The binder covered a mostly helical surface of valyl-tRNA synthetase from Halioglobus, along with adjoining loops, where hydrophobic and aromatic side chains lay among charged ones. The binder was a 123-residue nanobody, numbered sequentially along its chain rather than by an antibody scheme. All structures and binding outcomes here came from computation, not experiment.

Target sequence: MARRDALWDIDRLFIMEEKMRYSPIVLALFAIASQAQDAPIDRNSYCSNIANFAERAMQNRQAGLPPGSQINNIRLYFTTDAEREAANALVESAWKKKQASTPRRQQIQTNRFRDNAEEYCLKGKIFP

Starting nanobody: QVQLQESGGGLVQPGGSLRLSCAASGDSYIFFRMGWYRQAPGHQRELVAVKDNNGRTTYTESVKGRFTISRDNARKMVYLQMNSLKPEDTAVYYCNAKAFSLGDPSPEDYDYWGQGTQVTVSS

Folding the sequences together gives this model.
């Protein structure tokens, strides 16, 4: 189980949902962070994580994978119903995009989708 | 294209209740704000209630405590529960949705309106 990626990888979710690998003091600190989920660390960092999620979704779309390939990622990265609904809508948007004919064009599509998702997240128009 | 279809209007006695529904259609569109406006004869169209993607709601003052907006984002629906209706609530109620598509190379915001549903509160 690789745990090396950004704010939305297994280590973040592991810390917030993992059982008794941590002392009560560490668990209390993570419980405080968990209760602040409606006021995230800051909007720029939150939307950077959304951009990374969008990039991965479009990479999978451009690679020809089905939209079901995102089910586990949505579950791993998002804990609230509102976030999961937003993630599903973003994945739907990715799969409406045509698969490009070359790897370079596929990368261009991916970069645009990531950047657009970040911009609209920063505007408060996607994700809570 | 996006289309909005309202339902649930009608005639009701003062103190009564109605529930308005609005269904949005439009593949690949994200509706980041949905809501209700109303227009009474001789008046400008006014905001009643809106709800955006982050769950934040805004109500005009005259309906606070009586009206409740809700959304079903999976079904692309917005609802307005109207309780304790008064004659001054009589108006045509319009569904409004603000949307964009991330599939576009340069997404733009779009503003869509329904055709309206009449609500009449009369003794």
């Amino acid at each position: 189980m690789a745990r090396r990626d950004a704010l939305w990888d297994i280590d973040r979710l592991f810390i917030m949902e993992e059982k008794m690998r941590y002392s009560p003091i560490v668990l209390a600190l993570f419980a405080i962070a968990s209760q602040a989920q409606d006021a995230p660390i800051d909007r720029n960092s939150y939307c950077s994580n959304i951009a990374n999620f969008a990039e991965r979704a479009m990479q999978n779309r451009q690679a020809g994978l089905p939209p079901g390939s995102q089910i586990n990622n949505i579950r791993l990265y998002f804990t609230t119903d509102a976030e999961r609904e937003a993630a599903n809508a973003l994945v739907e948007s990715a799969w409406k995009k045509k698969q490009a004919s070359t790897p370079r064009r596929q990368q261009i599509q991916t970069n645009r989708f990531r950047d657009n998702a970040e911009e609209y997240c920063l505007k408060g128009k996607i994700f809570p | 294209q996006v289309q909005l279809q309202e339902s649930g209007g009608g005639l009701v006695q003062p103190g009564g209740s109605l529930r308005l529904s609005c269904a949005a259609s439009g593949d690949s569109y994200i509706f980041f704000r949905m809501g209700w406006y109303r227009q009474a004869p001789g008046h400008q169209r006014e905001l009643v209630a809106v709800k955006d993607n982050n769950g934040r709601t805004t109500y005009t003052e005259s309906v606070k405590g009586r009206f409740t907006i809700s959304r079903d984002n999976a079904r692309k629906m917005v609802y307005l529960q109207m309780n304790s209706l008064k004659p001054e609530d009589t108006a045509v109620y319009y569904c409004n949705a603000k949307a964009f598509s991330l599939g576009d190379p340069s997404p733009e915001d779009y503003d869509y309106w329904g055709q309206g549903t009449q609500v009449t509160v009369s003794s």

The first variant carried F100->V in the binder's CDR3, and was predicted to bind far more strongly than the start. F100 had rested against target Y120, K125 and I126, whereas V100 touched only Y120, and binder P107 lost a backbone hydrogen bond to Y120. Lost contacts do not explain a gain, though a compact side chain may have let the loop sit more comfortably. The swap was kept.

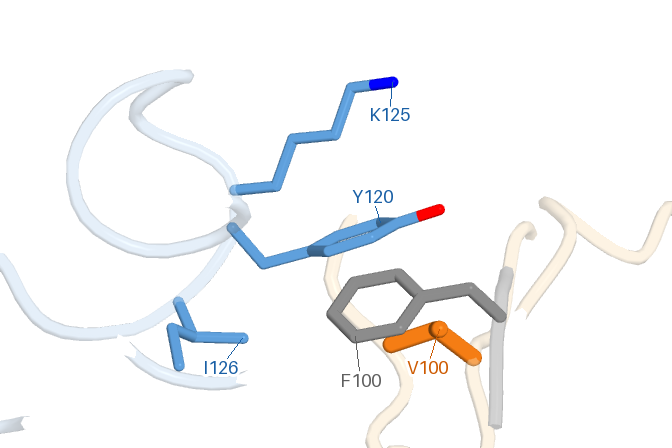
F100->V beside target Y120, K125 and I126, with the old side chain gray, the new one orange and target residues blue. In every panel, a dashed line is a polar contact in that particular model; the description keeps to bonds found in a majority of the models.

With E108->R added in CDR3, the model suggested better binding. E108 had only grazed target Y120, while R108 formed a backbone hydrogen bond to it. No new salt bridge appeared, so any benefit of reversing the charge was probably indirect. This swap was also carried forward.

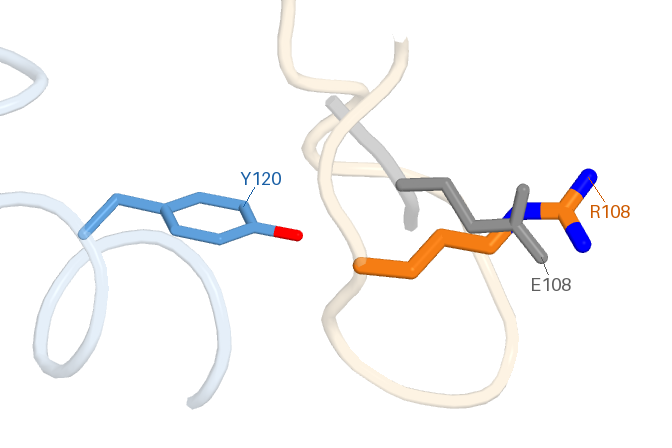
E108->R beside target Y120.

The computed effect of I30->V in CDR1 with V100->Q and P107->S in CDR3 was strongly unfavorable, and the variant was dropped. Binder I30 had lain against target L90 and I126, and V100 and P107 against Y120. The variant could not be placed reliably. Each swap reduced hydrophobic surface, a plausible cause, but none was isolated.

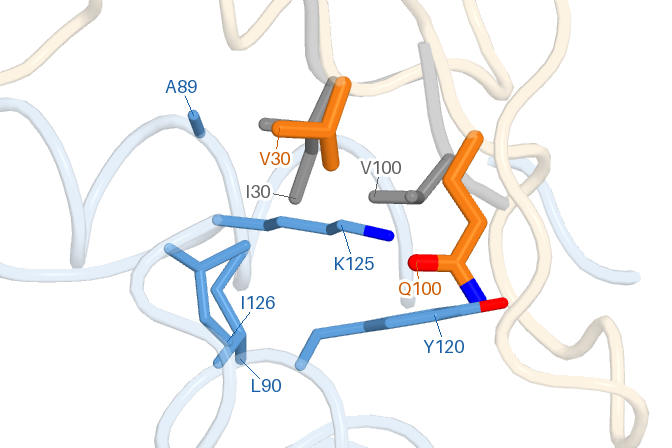
I30->V and V100->Q laid onto the earlier pose, with target A89, L90, Y120, K125 and I126.

Combining S28->K in CDR1 with D104->N and P107->M in CDR3 gave a much looser predicted complex, with no dependable binding geometry. Previously, binder S28 had brushed target S93 and K96, D104 had made a backbone hydrogen bond to N116, and P107 had touched Y120. A lysine near K96 or the loss of proline's rigidity may have contributed. The swaps were discarded.

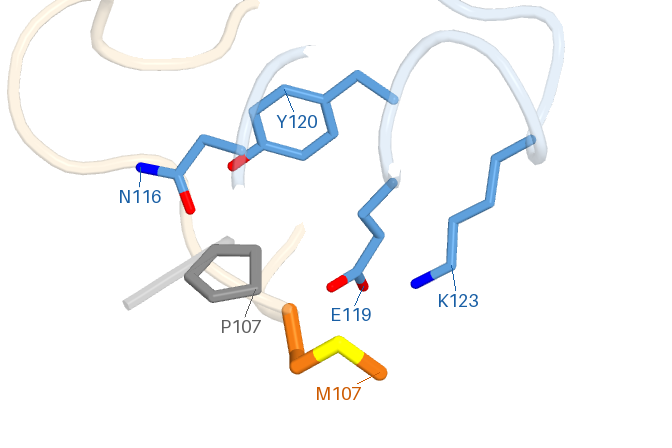
P107->M laid onto the earlier pose, with target N116, E119, Y120 and K123.

R33->S in CDR1 and S101->D in CDR3 together helped modelled binding. Binder position 33 had no stable target contact before or after. S101 had skimmed target N116, whereas D101 formed a salt bridge with K97. Binder S28 also engaged S93 and K96, although framework K76 came near the like-charged K96. The salt bridge was an attractive but unproven explanation, and both swaps were retained.

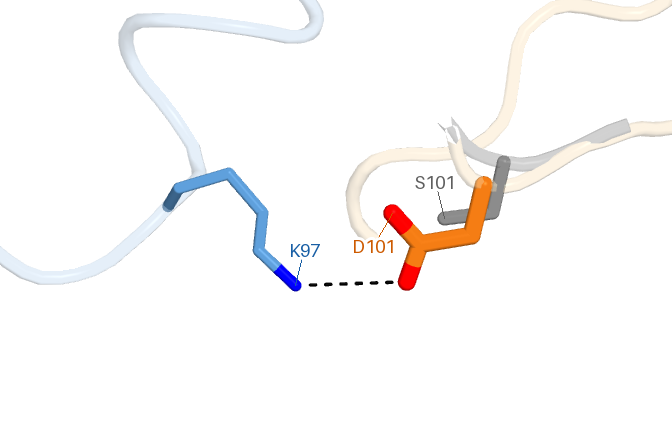
S101->D beside target K97.

In the variant with V100->I, L102->F and G103->L, all in CDR3, predicted recognition was far poorer, and no trustworthy placement emerged. Binder V100 had touched target Y120, L102 had nestled among L90, F113, N116 and A117, and G103 had lain close to the surface around K97 and R112. Enlarging all three may have overcrowded the interface. None was kept.

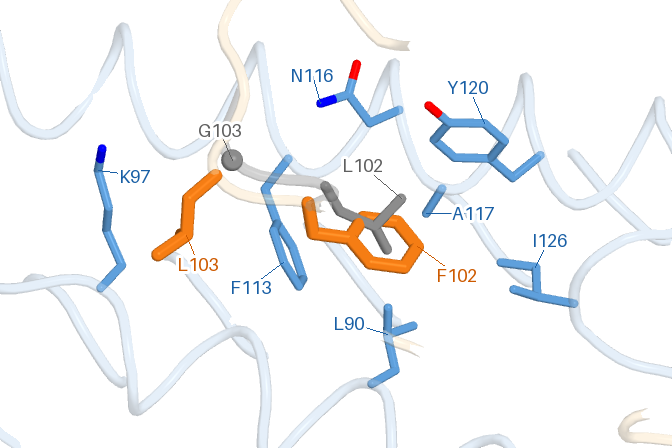
L102->F and G103->L with target L90, K97, F113, N116, A117, Y120 and I126.

F32->S in CDR1 was expected to weaken binding. Serine still touched target K125, but offered less surface than the aromatic ring. Binder S28 and V100 gained contacts, while P107 lost N116 and D109 lost its hydrogen bonds to Y120. The ring may therefore have helped position neighboring CDR3, and F32 stayed.

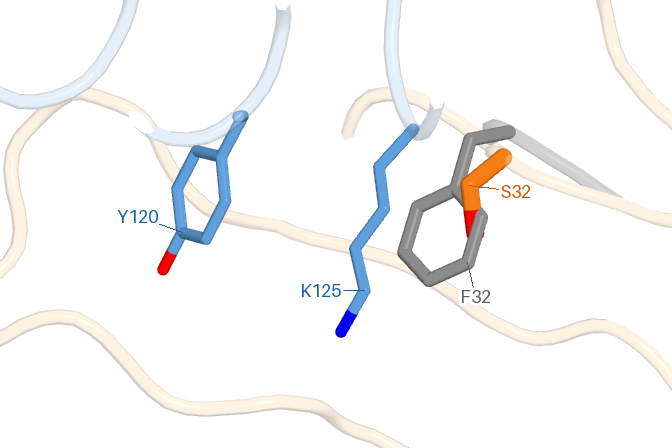
F32->S beside target Y120 and K125.

With N54->G in CDR2 and the CDR3 reversions V100->F and D101->S, the modelled nanobody bound much worse. G54 gave up the contact with target P128, and S101 the salt bridge with K97. F100 regained K125 and I126, but binder I30 lost L90 and D109 lost a backbone hydrogen bond to Y120. The result agreed with the earlier preference for valine, without isolating it, and the variant was set aside.

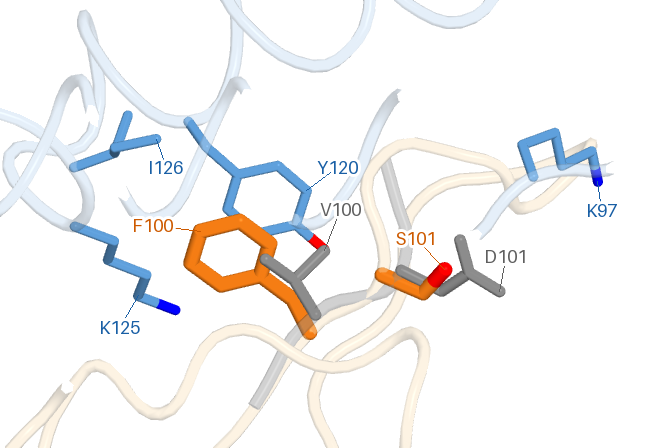
V100->F and D101->S with target K97, Y120, K125 and I126.

For D27->T and I30->F in CDR1 with L102->W in CDR3, the predicted effect was again strongly unfavorable. Binder D27 had by then only grazed target K96, but I30 had fitted against A89, L90 and S93, and L102 against L90, F113, N116 and A117. The variant's position was too uncertain to interpret, though the large rings may not have fitted these helical surfaces. It was not pursued.

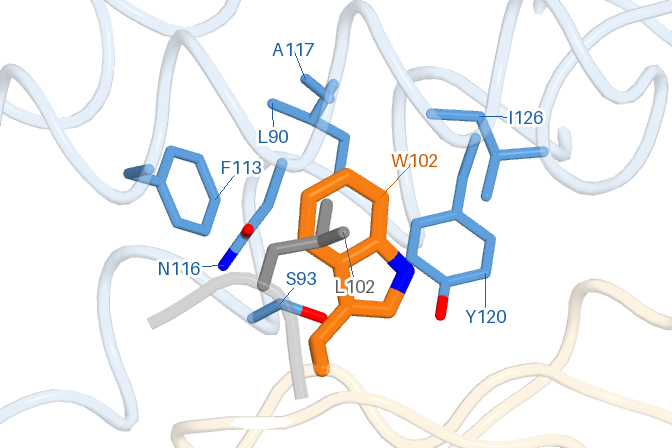
L102->W with target L90, S93, F113, N116, A117, Y120 and I126.

The CDR1 pair D27->G and S28->T was computed to be about level with the best design so far, which remained in place. Binder position 27 stayed at the fringe of target K96. T28 preserved serine's backbone hydrogen bond to S93 and its contacts with K96 and K97, suggesting that either small hydroxyl side chain suited the site.

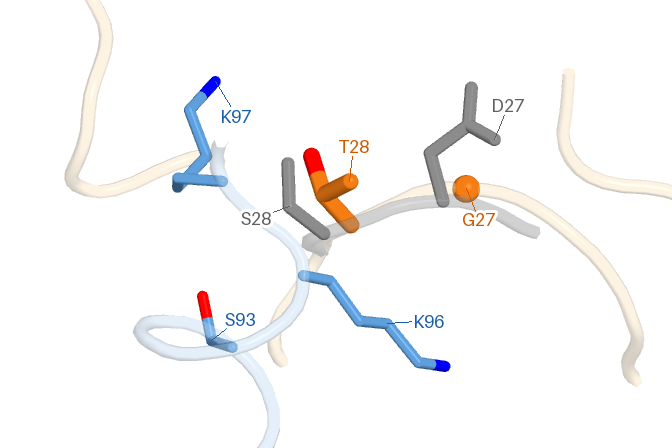
S28->T and D27->G beside target S93, K96 and K97.

L102->F, G103->H and P105->I in CDR3 badly hurt predicted binding. F102 spread onto target S93, Y120 and I126, I105 kept proline's contact with R112, and both F102 and H103 made backbone hydrogen bonds to K97. However, the hydrogen bond from binder position 102 to N116 and the D101 salt bridge with K97 disappeared. Added bulk may have displaced the loop, and the swaps were rejected.

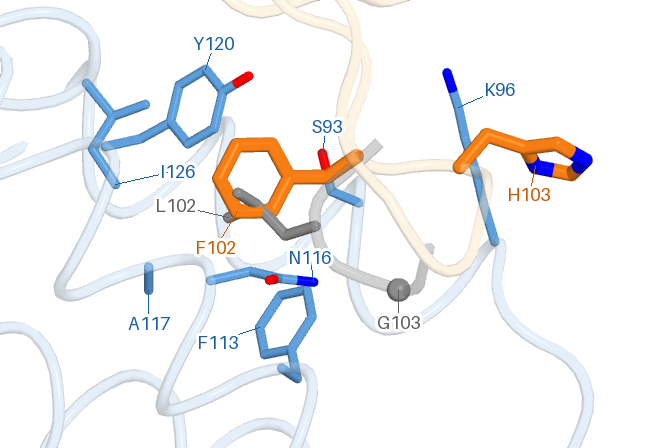
L102->F and G103->H with target S93, K96, F113, N116, A117, Y120 and I126.

In the variant with G26->V, S28->T and F31->I, all in CDR1, modelled recognition was better. V26 made a backbone hydrogen bond to target K96, which glycine had only brushed. T28 matched serine's contacts, and position 31 stayed without a lasting contact. In the binder's framework, N73 reached E85 and K76 was no longer close to K96, while CDR3 L102 lost L90. A slight reseating may have helped, and all three swaps were carried forward.

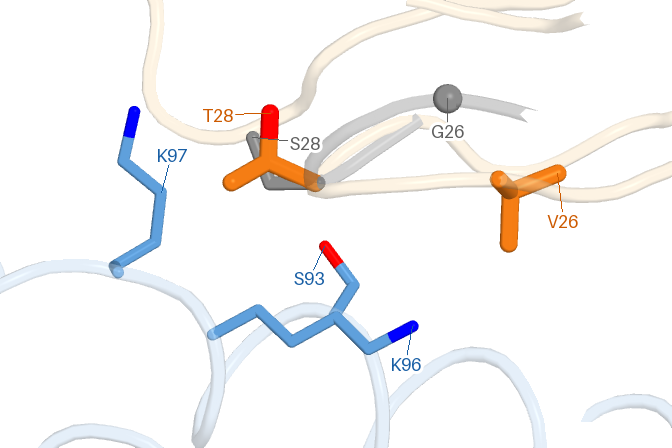
S28->T and G26->V beside target S93, K96 and K97.

D27->Q in CDR1 with N53->Y and N54->W in CDR2 was predicted to weaken binding sharply. Q27 gained a backbone hydrogen bond to target K96. Y53 left the edge of the K125 loop for E85, A86 and A89, and W54 extended from P128 across K125, I126 and F127. These added contacts did not explain the decline, and the variant was dropped.

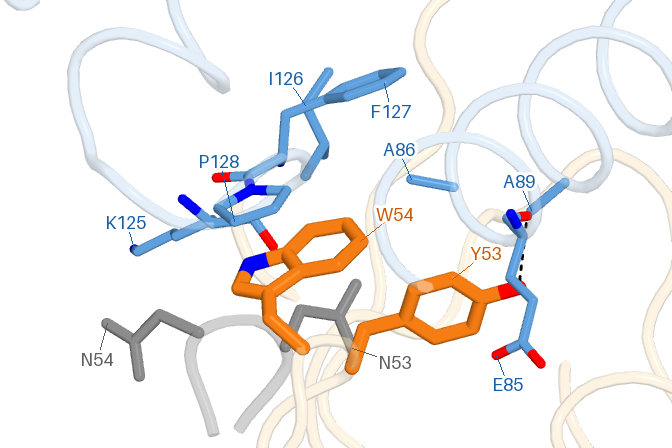
N54->W and N53->Y with target E85, A86, A89, K125, I126, F127 and P128.

With P107->R alone in CDR3, computed binding was far worse. Proline had lain against target N116 and Y120, while arginine hydrogen-bonded to both and formed a salt bridge with E119. Binder L102 shifted from Y120 toward L90 and I126, and N73 lost E85. Proline's ring probably shaped the loop in a way that polar contacts could not replace, so P107 stayed.

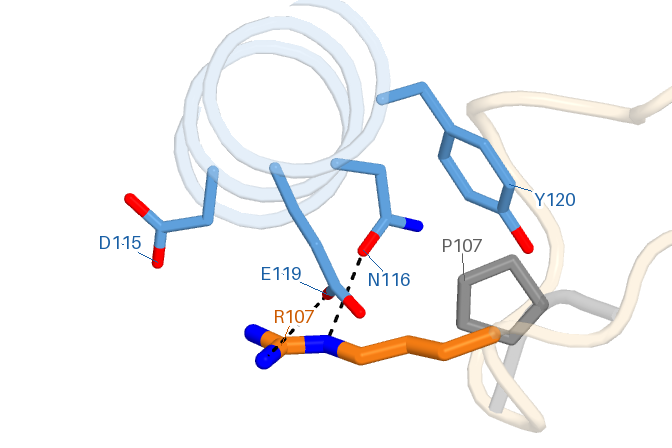
P107->R with target D115, N116, E119 and Y120.

The predicted effect of T28->S in CDR1 with D104->E in CDR3 was essentially null. S28 retained threonine's contacts with target S93, K96 and K97, and E104 retained the hydrogen bond to N116. Both hydrogen bonds involved backbone, which may explain the tolerance. The best design so far was unchanged.

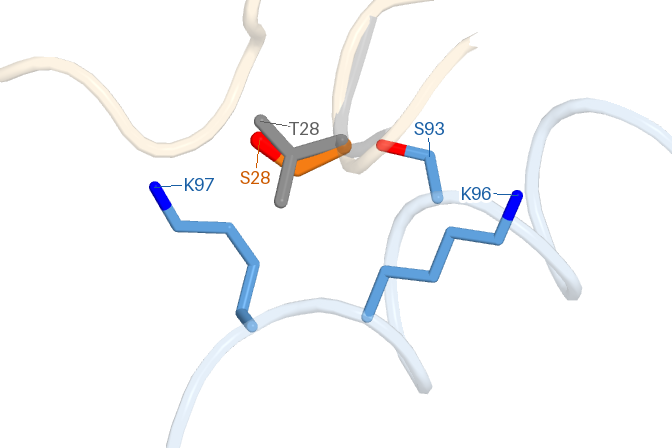
T28->S beside target S93, K96 and K97.

I30->E in CDR1 gave a much looser modelled complex and was discarded. Isoleucine had covered target A89, L90 and S93, but glutamate touched only A89, and binder D109 lost its backbone hydrogen bond to Y120. A carboxylate was probably a poor match for this largely nonpolar patch.

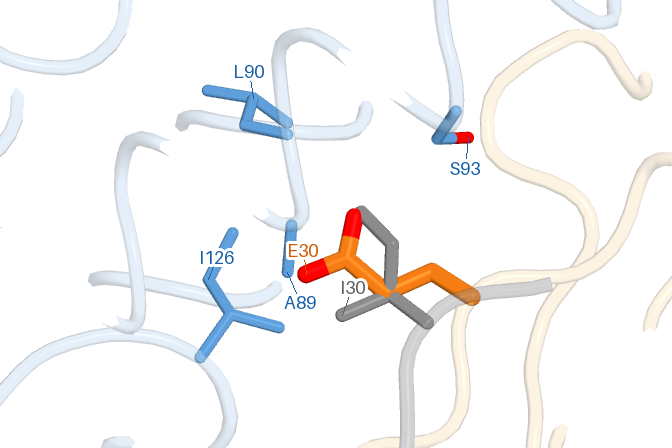
I30->E with target A89, L90, S93 and I126.

The best design overall carried G26->V, S28->T, F31->I, R33->S, F100->V, S101->D and E108->R. Its interface was modelled with confidence, and it was predicted to bind far better than the start.

Final nanobody: QVQLQESGGGLVQPGGSLRLSCAASVDTYIIFSMGWYRQAPGHQRELVAVKDNNGRTTYTESVKGRFTISRDNARKMVYLQMNSLKPEDTAVYYCNAKAVDLGDPSPRDYDYWGQGTQVTVSS

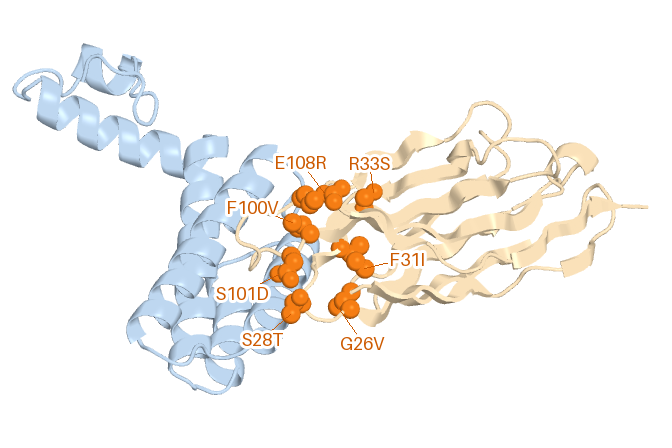
The final complex, with the target pale blue, the binder pale orange and side chains that differ from the start as orange spheres.

For this target, the predictions favored moderately sized hydrophobic side chains against the helices: binder I30 on target A89 and L90, V100 on Y120, and L102 among F113, N116, A117 and Y120. They also favored an aromatic F32 beside target K125 and a rigid P107 against N116 and Y120. Binder acids complemented the target's lysines, with D101 at K97 and D109 at K125, the latter also hydrogen-bonding to Y120. Serine or threonine served at binder position 28, and either acid at 104.

The predictions argued against glutamate at binder position 30, serine at 32, phenylalanine at 100 and arginine at 107. Extra bulk at 53, 54, 102 and 103 also appeared unfavorable, although it was tested only in combinations. Overall, they favored a compact fit that preserved the shape of CDR3 over simply adding contacts.